# Shaping a helical minibinder against A-type ATP synthase subunit F

The target was subunit F of the A-type ATP synthase from Methanospirillum hungatei JF-1.

Target sequence: MEIAVIGNSEFILGFRLAGITKTYAAESDEKVVEYVHKVLDDGKIGILVLNSSDMAKIPVRLRTTLENSVHPTVITLGEEEGGLSMRERIKRSVGVDLWK

Starting 65-residue minibinder: PSKKEMIDALERRMTENLERVGDRLAEAMREFPEYGKELDALAERYINFRNIIAEFFRILRKKLL

Folding the sequences together gives this model.
């Protein structure tokens, strides 16, 4: 199960700290599209992670392809419409204990 | 190995990596109190990312299990 992450520097840094090595720092909408195509063509990537703002900015045909993709399974992260504030999301995550 | 077992193992591995990062951050906060504001900002970003990882696994399980 190989994971790829596309996003800005802060987004991918967190995944790299978690041990994910296939990260693509996307500095523009054009780079997001480029890296999506690279991931779709890779064939070895089972999971693709994008944030919701990047997903919203890519062309609708590509977005539909990603939404329907089984391999890779596409995970979109970020705020939802009518969504919870960061503080509310922290409350729901229960027991973030940084020092254990 | 089932999909559930693979996801559980991935979550354990990623969580262990992040816990090591948290331990190092806590150690730095004790050793360098003069950088308290900068380290507090890093701690907030770290907490934010732990929540992002929790959401990642919630969605991943919903999609694959």
């Amino acid at each position: 199960m190989e994971i790829a992450v596309i996003g800005n520097s802060e987004f991918i840094l967190g995944f790299r700290l978690a041990g994910i090595t296939k990260t693509y720092a996307a500095e523009s909408d054009e780079k997001v599209v480029e890296y999506v195509h690279k991931v779709l063509d890779d064939g070895k990537i089972g999971i693709l992670v994008l944030n919701s703002s990047d997903m919203a900015k890519i062309p609708v045909r590509l977005r539909t392809t990603l939404e329907n993709s089984v391999h890779p399974t596409v995970i979109t992260l970020g705020e939802e419409e009518g969504g919870l504030s960061m503080r509310e999301r922290i409350k729901r995550s229960v027991g973030v204990d940084l020092w254990k | 190995p089932s999909k559930k077992e693979m996801i559980d193992a991935l979550e354990r591995r990623m969580t262990e990596n992040l816990e090591r990062v948290g331990d190092r951050l806590a150690e730095a906060m004790r050793e360098f109190p003069e950088y308290g504001k900068e380290l507090d900002a890093l701690a907030e970003r770290y907490i934010n990312f732990r929540n992002i990882i929790a959401e990642f696994f919630r969605i991943l399980r919903k999609k694959l299990l």

The site was largely hydrophobic. On one side lay a target helix bearing E10, F11, L13, G14, F15, L17 and A18. On the other lay strands presenting I3, I47, V49, I75 and L77, followed by a loop containing G78, E79 and E80. The binder's first helix rested mainly around target A18, while its second ran from the target helix across the strands.

Every structure and outcome here was computed, and none of the binders was made or assayed. Each design was built on the incumbent, the best sequence up to that point, and compared with it.

## The rim and the hydrophobic center

Design 1 made the replacement M29L in the first helix, where methionine only grazed target W99. The ranking was essentially unchanged. Leucine found no lasting partner, suggesting that this rim position contributed little with either side chain. The starting sequence remained the incumbent.

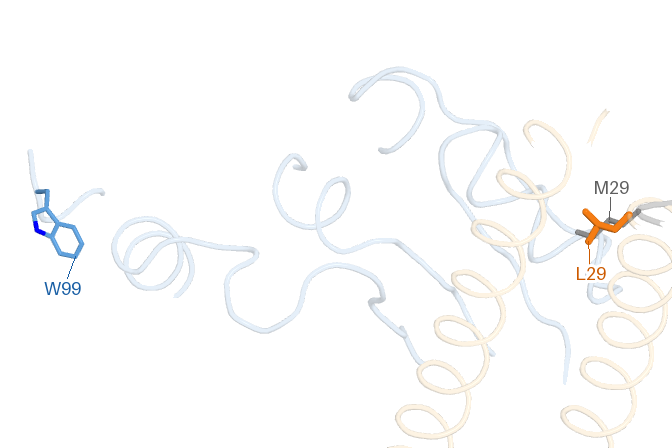
M29L beside target W99, with the old side chain in gray, the new one in orange and the target in blue. In every panel, a dashed line is a polar contact in that particular model; the text counts only contacts that most of the models share.

Design 2 combined D23E/F56Y/L60F. Binder D23 had no regular contact, but F56 lay against target I47, V49, I75 and L77, and binder L60 against target I47 and I75. The design ranked far worse and was dropped. No reliable binding arrangement emerged from which to read contacts. A tyrosine hydroxyl among nonpolar side chains could have been costly to bury, or the ring at position 60 could have crowded the strands, but neither effect was isolated.

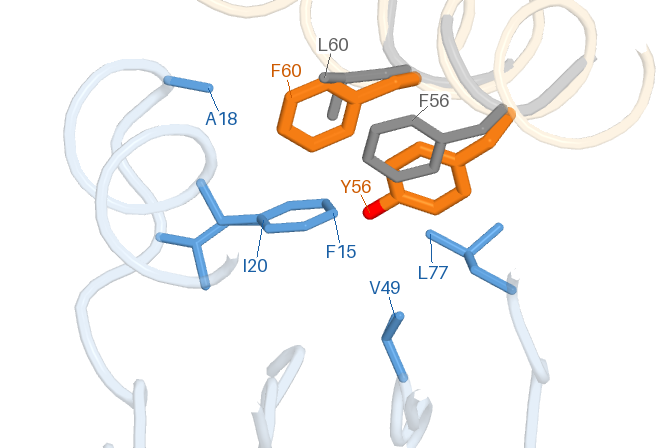
F56Y and L60F with target F15, A18, I20, V49 and L77, the old binder overlaid on the new pose.

Design 3 changed that same strand-facing phenylalanine alone, through F56L. It ranked level with the incumbent and was not retained. Leucine kept target I75 and L77 and touched target F15, although it no longer reached I47 or V49 on the strands. Apparently a smaller nonpolar side chain could cover enough of this patch.

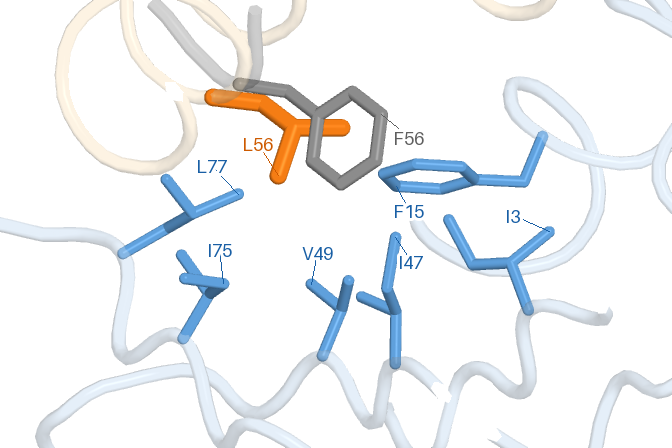
F56L among target I3, F15, I47, V49, I75 and L77.

Design 4 introduced L10I/M14F/A43W. Binder L10 had rested on target I3 and binder M14 on target A18 and I20, while binder A43 just brushed target L98. The modelled interface deteriorated, and the incumbent stood. Isoleucine scarcely reached target I3, phenylalanine kept the methionine's partners, and tryptophan made no persistent contact. Binder R45 also lost its salt bridge to target E10, and binder E55 approached the similarly charged target E79. Looser packing and less suitable electrostatics may both have contributed, with no single replacement clearly responsible.

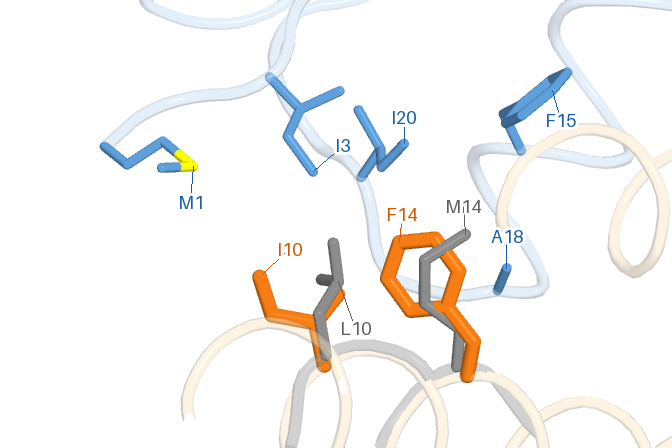
M14F and L10I near target M1, I3, F15, A18 and I20.

## The face of the target helix

Design 5 made the replacement F49A, removing a ring that had lain on target G14 and F15. The calculation favored it, and it became the incumbent. Alanine touched target L13, while binder I52 gained target F11 and F15, and binder I53 gained target G14. Farther along, binder L60 and L64 lost their respective contacts with target I47 and T73. Because glycine has no side chain, it allows another helix to approach closely. The ring, sitting where it did, had probably kept its neighbors from using that surface.

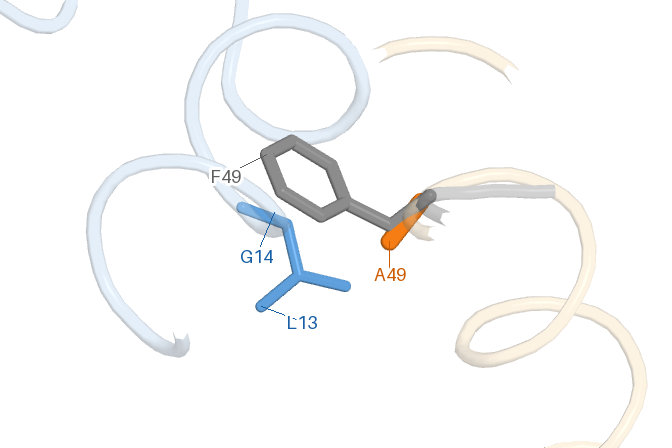
F49A with target L13 and G14, the old binder overlaid on the new pose.

In design 6, I52N put an amide in place of the isoleucine now touching target F11 and F15. The rank hardly moved, so isoleucine stayed. Asparagine lay against target L77, and other contacts rearranged, including a new hydrogen bond from binder N51 to target R89. Such gains may have offset the lost hydrophobic packing.

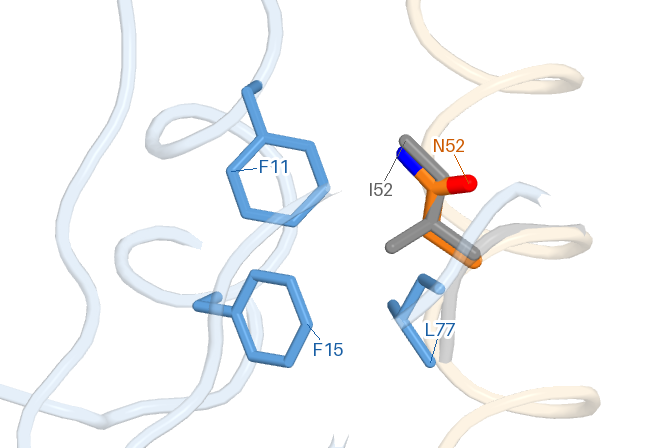
I52N with target F11, F15 and L77, the old binder overlaid on the new pose.

Design 7 carried A49H/E55K/F56Y. Binder A49 had touched target L13, binder E55 had touched target L77, and binder F56 had nestled among target F15, I47, V49, I75 and L77. This combination was strongly disfavored and discarded. The binder could not be placed with confidence. F56Y was shared with design 2, which strengthened the suspicion that a hydroxyl suited this patch poorly, although other replacements accompanied it both times.

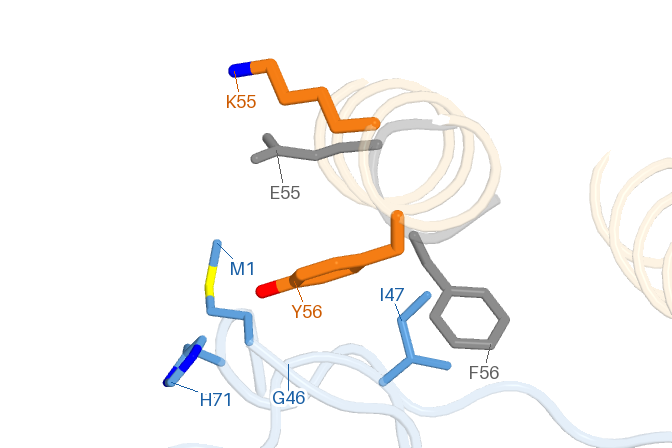
F56Y and E55K with target M1, G46, I47 and H71, the old binder overlaid on the new pose.

Design 8 tried A49Y/K62L/K63N. In the incumbent, A49 met target L13 and binder K62 had no stable partner. Binder K63 lay along target T73 and I75 and hydrogen-bonded to the backbone of target V74. The design ranked neither clearly higher nor lower and was set aside. In a shifted pose, tyrosine touched target E10, L13, G14 and L17 and hydrogen-bonded to that glutamate. Leucine stayed free, and asparagine kept the lysine's packing without its backbone bond. A large ring could thus fit at position 49, perhaps because this one lay away from target F15 and found a polar partner.

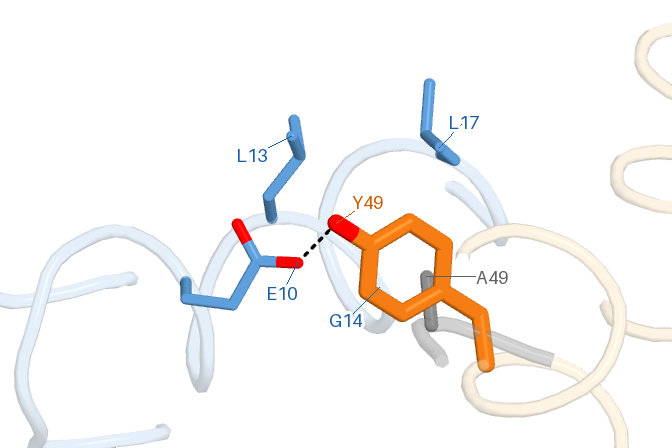
A49Y against target E10, L13, G14 and L17.

## The strand surface

Design 9 placed a charge, through I59E, where isoleucine had covered target I75 and L77. The calculation showed no real preference, and the incumbent was kept. Glutamate retained only target L77, and binder K63 lost its backbone bond. Elsewhere, binder M29 reached target L98, and binder D40 reached target M86 and W99. These distant contacts may have compensated, since the local losses alone did not explain the result.

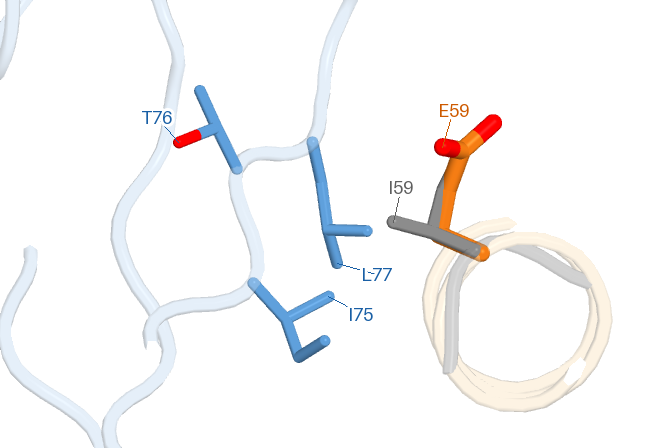
I59E with target I75, T76 and L77, the old binder overlaid on the new pose.

Design 10 combined R45Q/I59V/K62R. Binder R45 had paired with target E10 and touched target L13, binder I59 had covered target I75 and L77, and binder K62 had been unengaged. The result was a near tie, and nothing was carried forward. As the pose shifted, glutamine only skimmed target L13, valine kept both strand partners, and arginine formed a salt bridge with target E79. One salt bridge may simply have been traded for another.

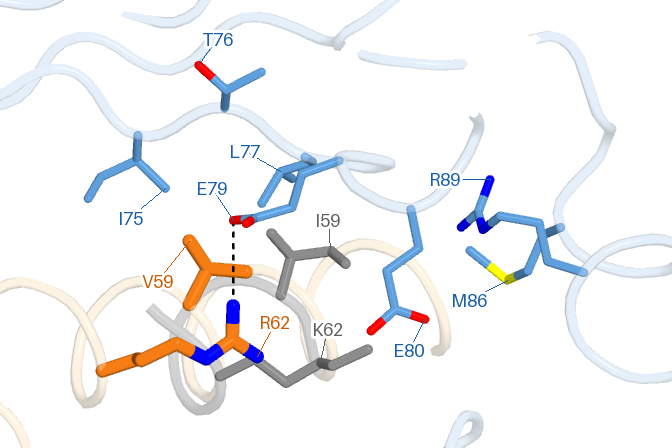
I59V and K62R near target I75, L77, E79 and E80.

Design 11 made the replacements F56I/I59W/L64V. Binder F56 had filled the patch between target F15 and the strands, binder I59 had lain on target I75 and L77, and binder L64 had made marginal contact with target T73. It ranked far lower, leaving the incumbent in place. With no dependable pose, the cause remained uncertain. Isoleucine branches nearer the backbone than the leucine tolerated at position 56, tryptophan may have been too bulky at 59, and valine favors helices less than leucine does.

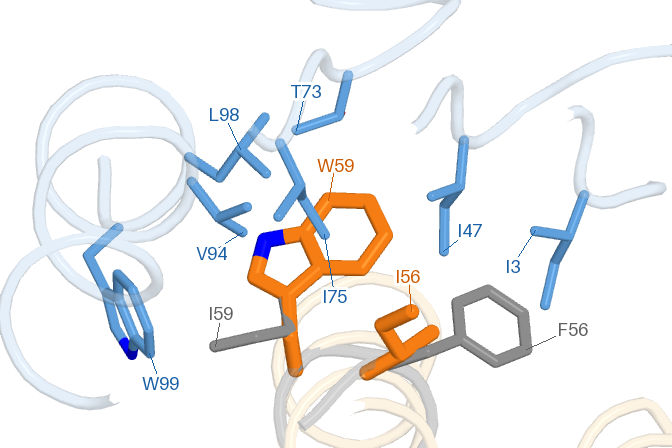
I59W and F56I with target I3, I47, T73, I75, V94, L98 and W99, the old binder overlaid on the new pose.

## From the target helix to the acidic loop

Design 12 shortened a side chain resting on target G14 and F15, through I53V. It ranked about the same and was not adopted. Valine held both contacts, so the extra carbon of isoleucine appeared dispensable.

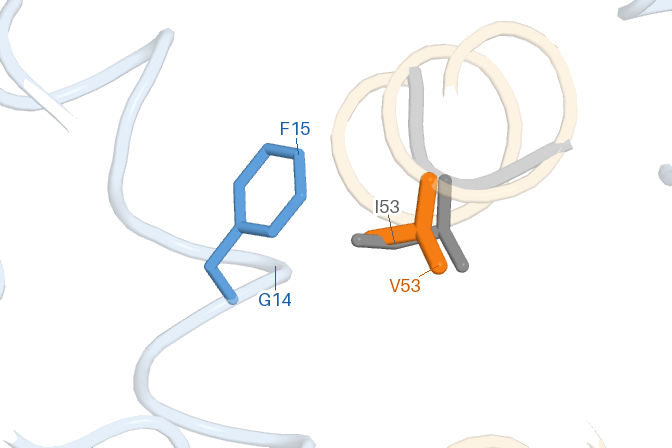
I53V with target G14 and F15, the old binder overlaid on the new pose.

Design 13 brought together E55Q/I59V/K62R. Binder E55 had leaned on target L77 and binder I59 on target I75 and L77, while binder K62 lacked a partner. The design ranked slightly higher, and all three replacements joined F49A in the incumbent. Glutamine kept target L77 and added a hydrogen bond to the backbone of target G78. Valine preserved the strand packing, and arginine made no sustained contact. The new bond may have helped, but design 10 did not isolate the role of E55Q, because it also carried R45Q.

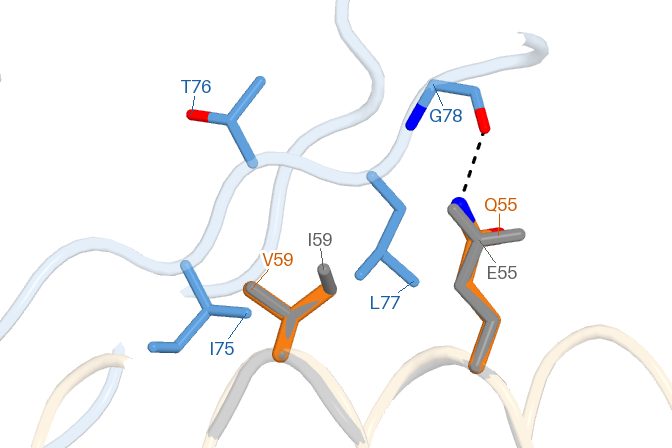
I59V and E55Q with target I75, T76, L77 and G78, the old binder overlaid on the new pose.

Design 14 applied A49G/I53V/Q55E. The old alanine had touched target L13, the isoleucine target G14 and F15, and the glutamine target L77 and G78. The combination was predicted to stabilize the complex slightly and became the incumbent. Glycine lightly touched target G14, and valine kept the isoleucine's partners. Glutamate retained both the packing and the backbone bond, so that bond did not require glutamine. It sat near the like charge of target E80, which also formed salt bridges with binder R58 and R62. A close fit between helices and these compensating charges might explain the small gain, though the replacements could not be credited separately.

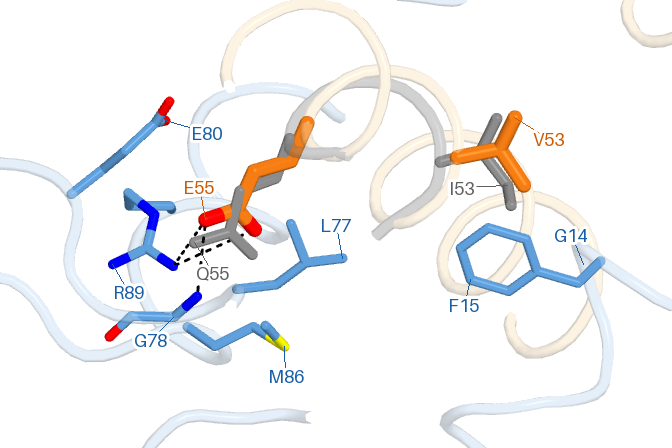
Q55E and I53V near target G14, F15, L77, G78 and E80.

## The whole interface

Design 14 was the best overall. It differed from the start by F49G/I53V/I59V/K62R, ranked far better than that sequence and had a confidently predicted interface.

Final sequence: PSKKEMIDALERRMTENLERVGDRLAEAMREFPEYGKELDALAERYINGRNIVAEFFRVLRRKLL

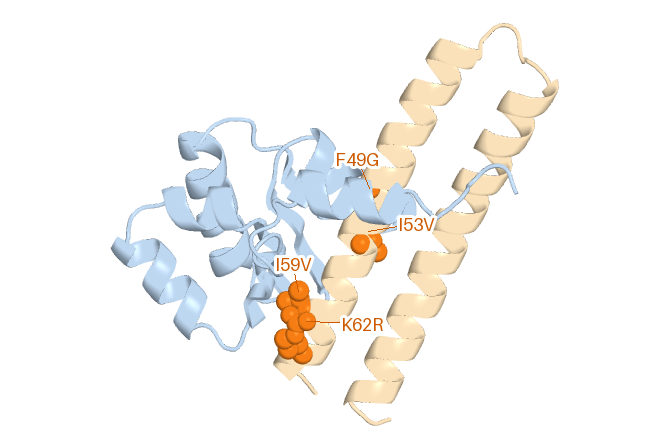
The final complex, with the target in pale blue, the binder in pale orange and side chains that differ from the start as orange spheres.

The predictions favored a nonpolar center with polar contacts at its edge. On the first helix, binder L10, M14, L18 and V21 covered target I3, G14, L17, A18 and I20, while binder N17 bonded to the backbone of target A18. On the second, binder F56, V59 and L60 covered the strands, and binder I52 and V53 met the target helix. Leucine was tolerated at position 56, and isoleucine or valine served at 53 and 59. Even asparagine at 52 or glutamate at 59 was accommodated, without benefit.

The clearest single gain came from exchanging phenylalanine for alanine at binder position 49, opposite target G14. The best design had glycine there, although tyrosine was tolerated in a shifted pose. At the edge, that design used binder E55 and K63 for hydrogen bonds to the target backbone, and arginines at 58 and 62 to meet the acidic loop.

The calculation most strongly disfavored combinations that put tyrosine or isoleucine at binder position 56, including those that added aromatic bulk at 59 or 60. It also disfavored L10I/M14F/A43W. On balance, the predictions favored keeping F56 and surrounding it with compact aliphatic side chains.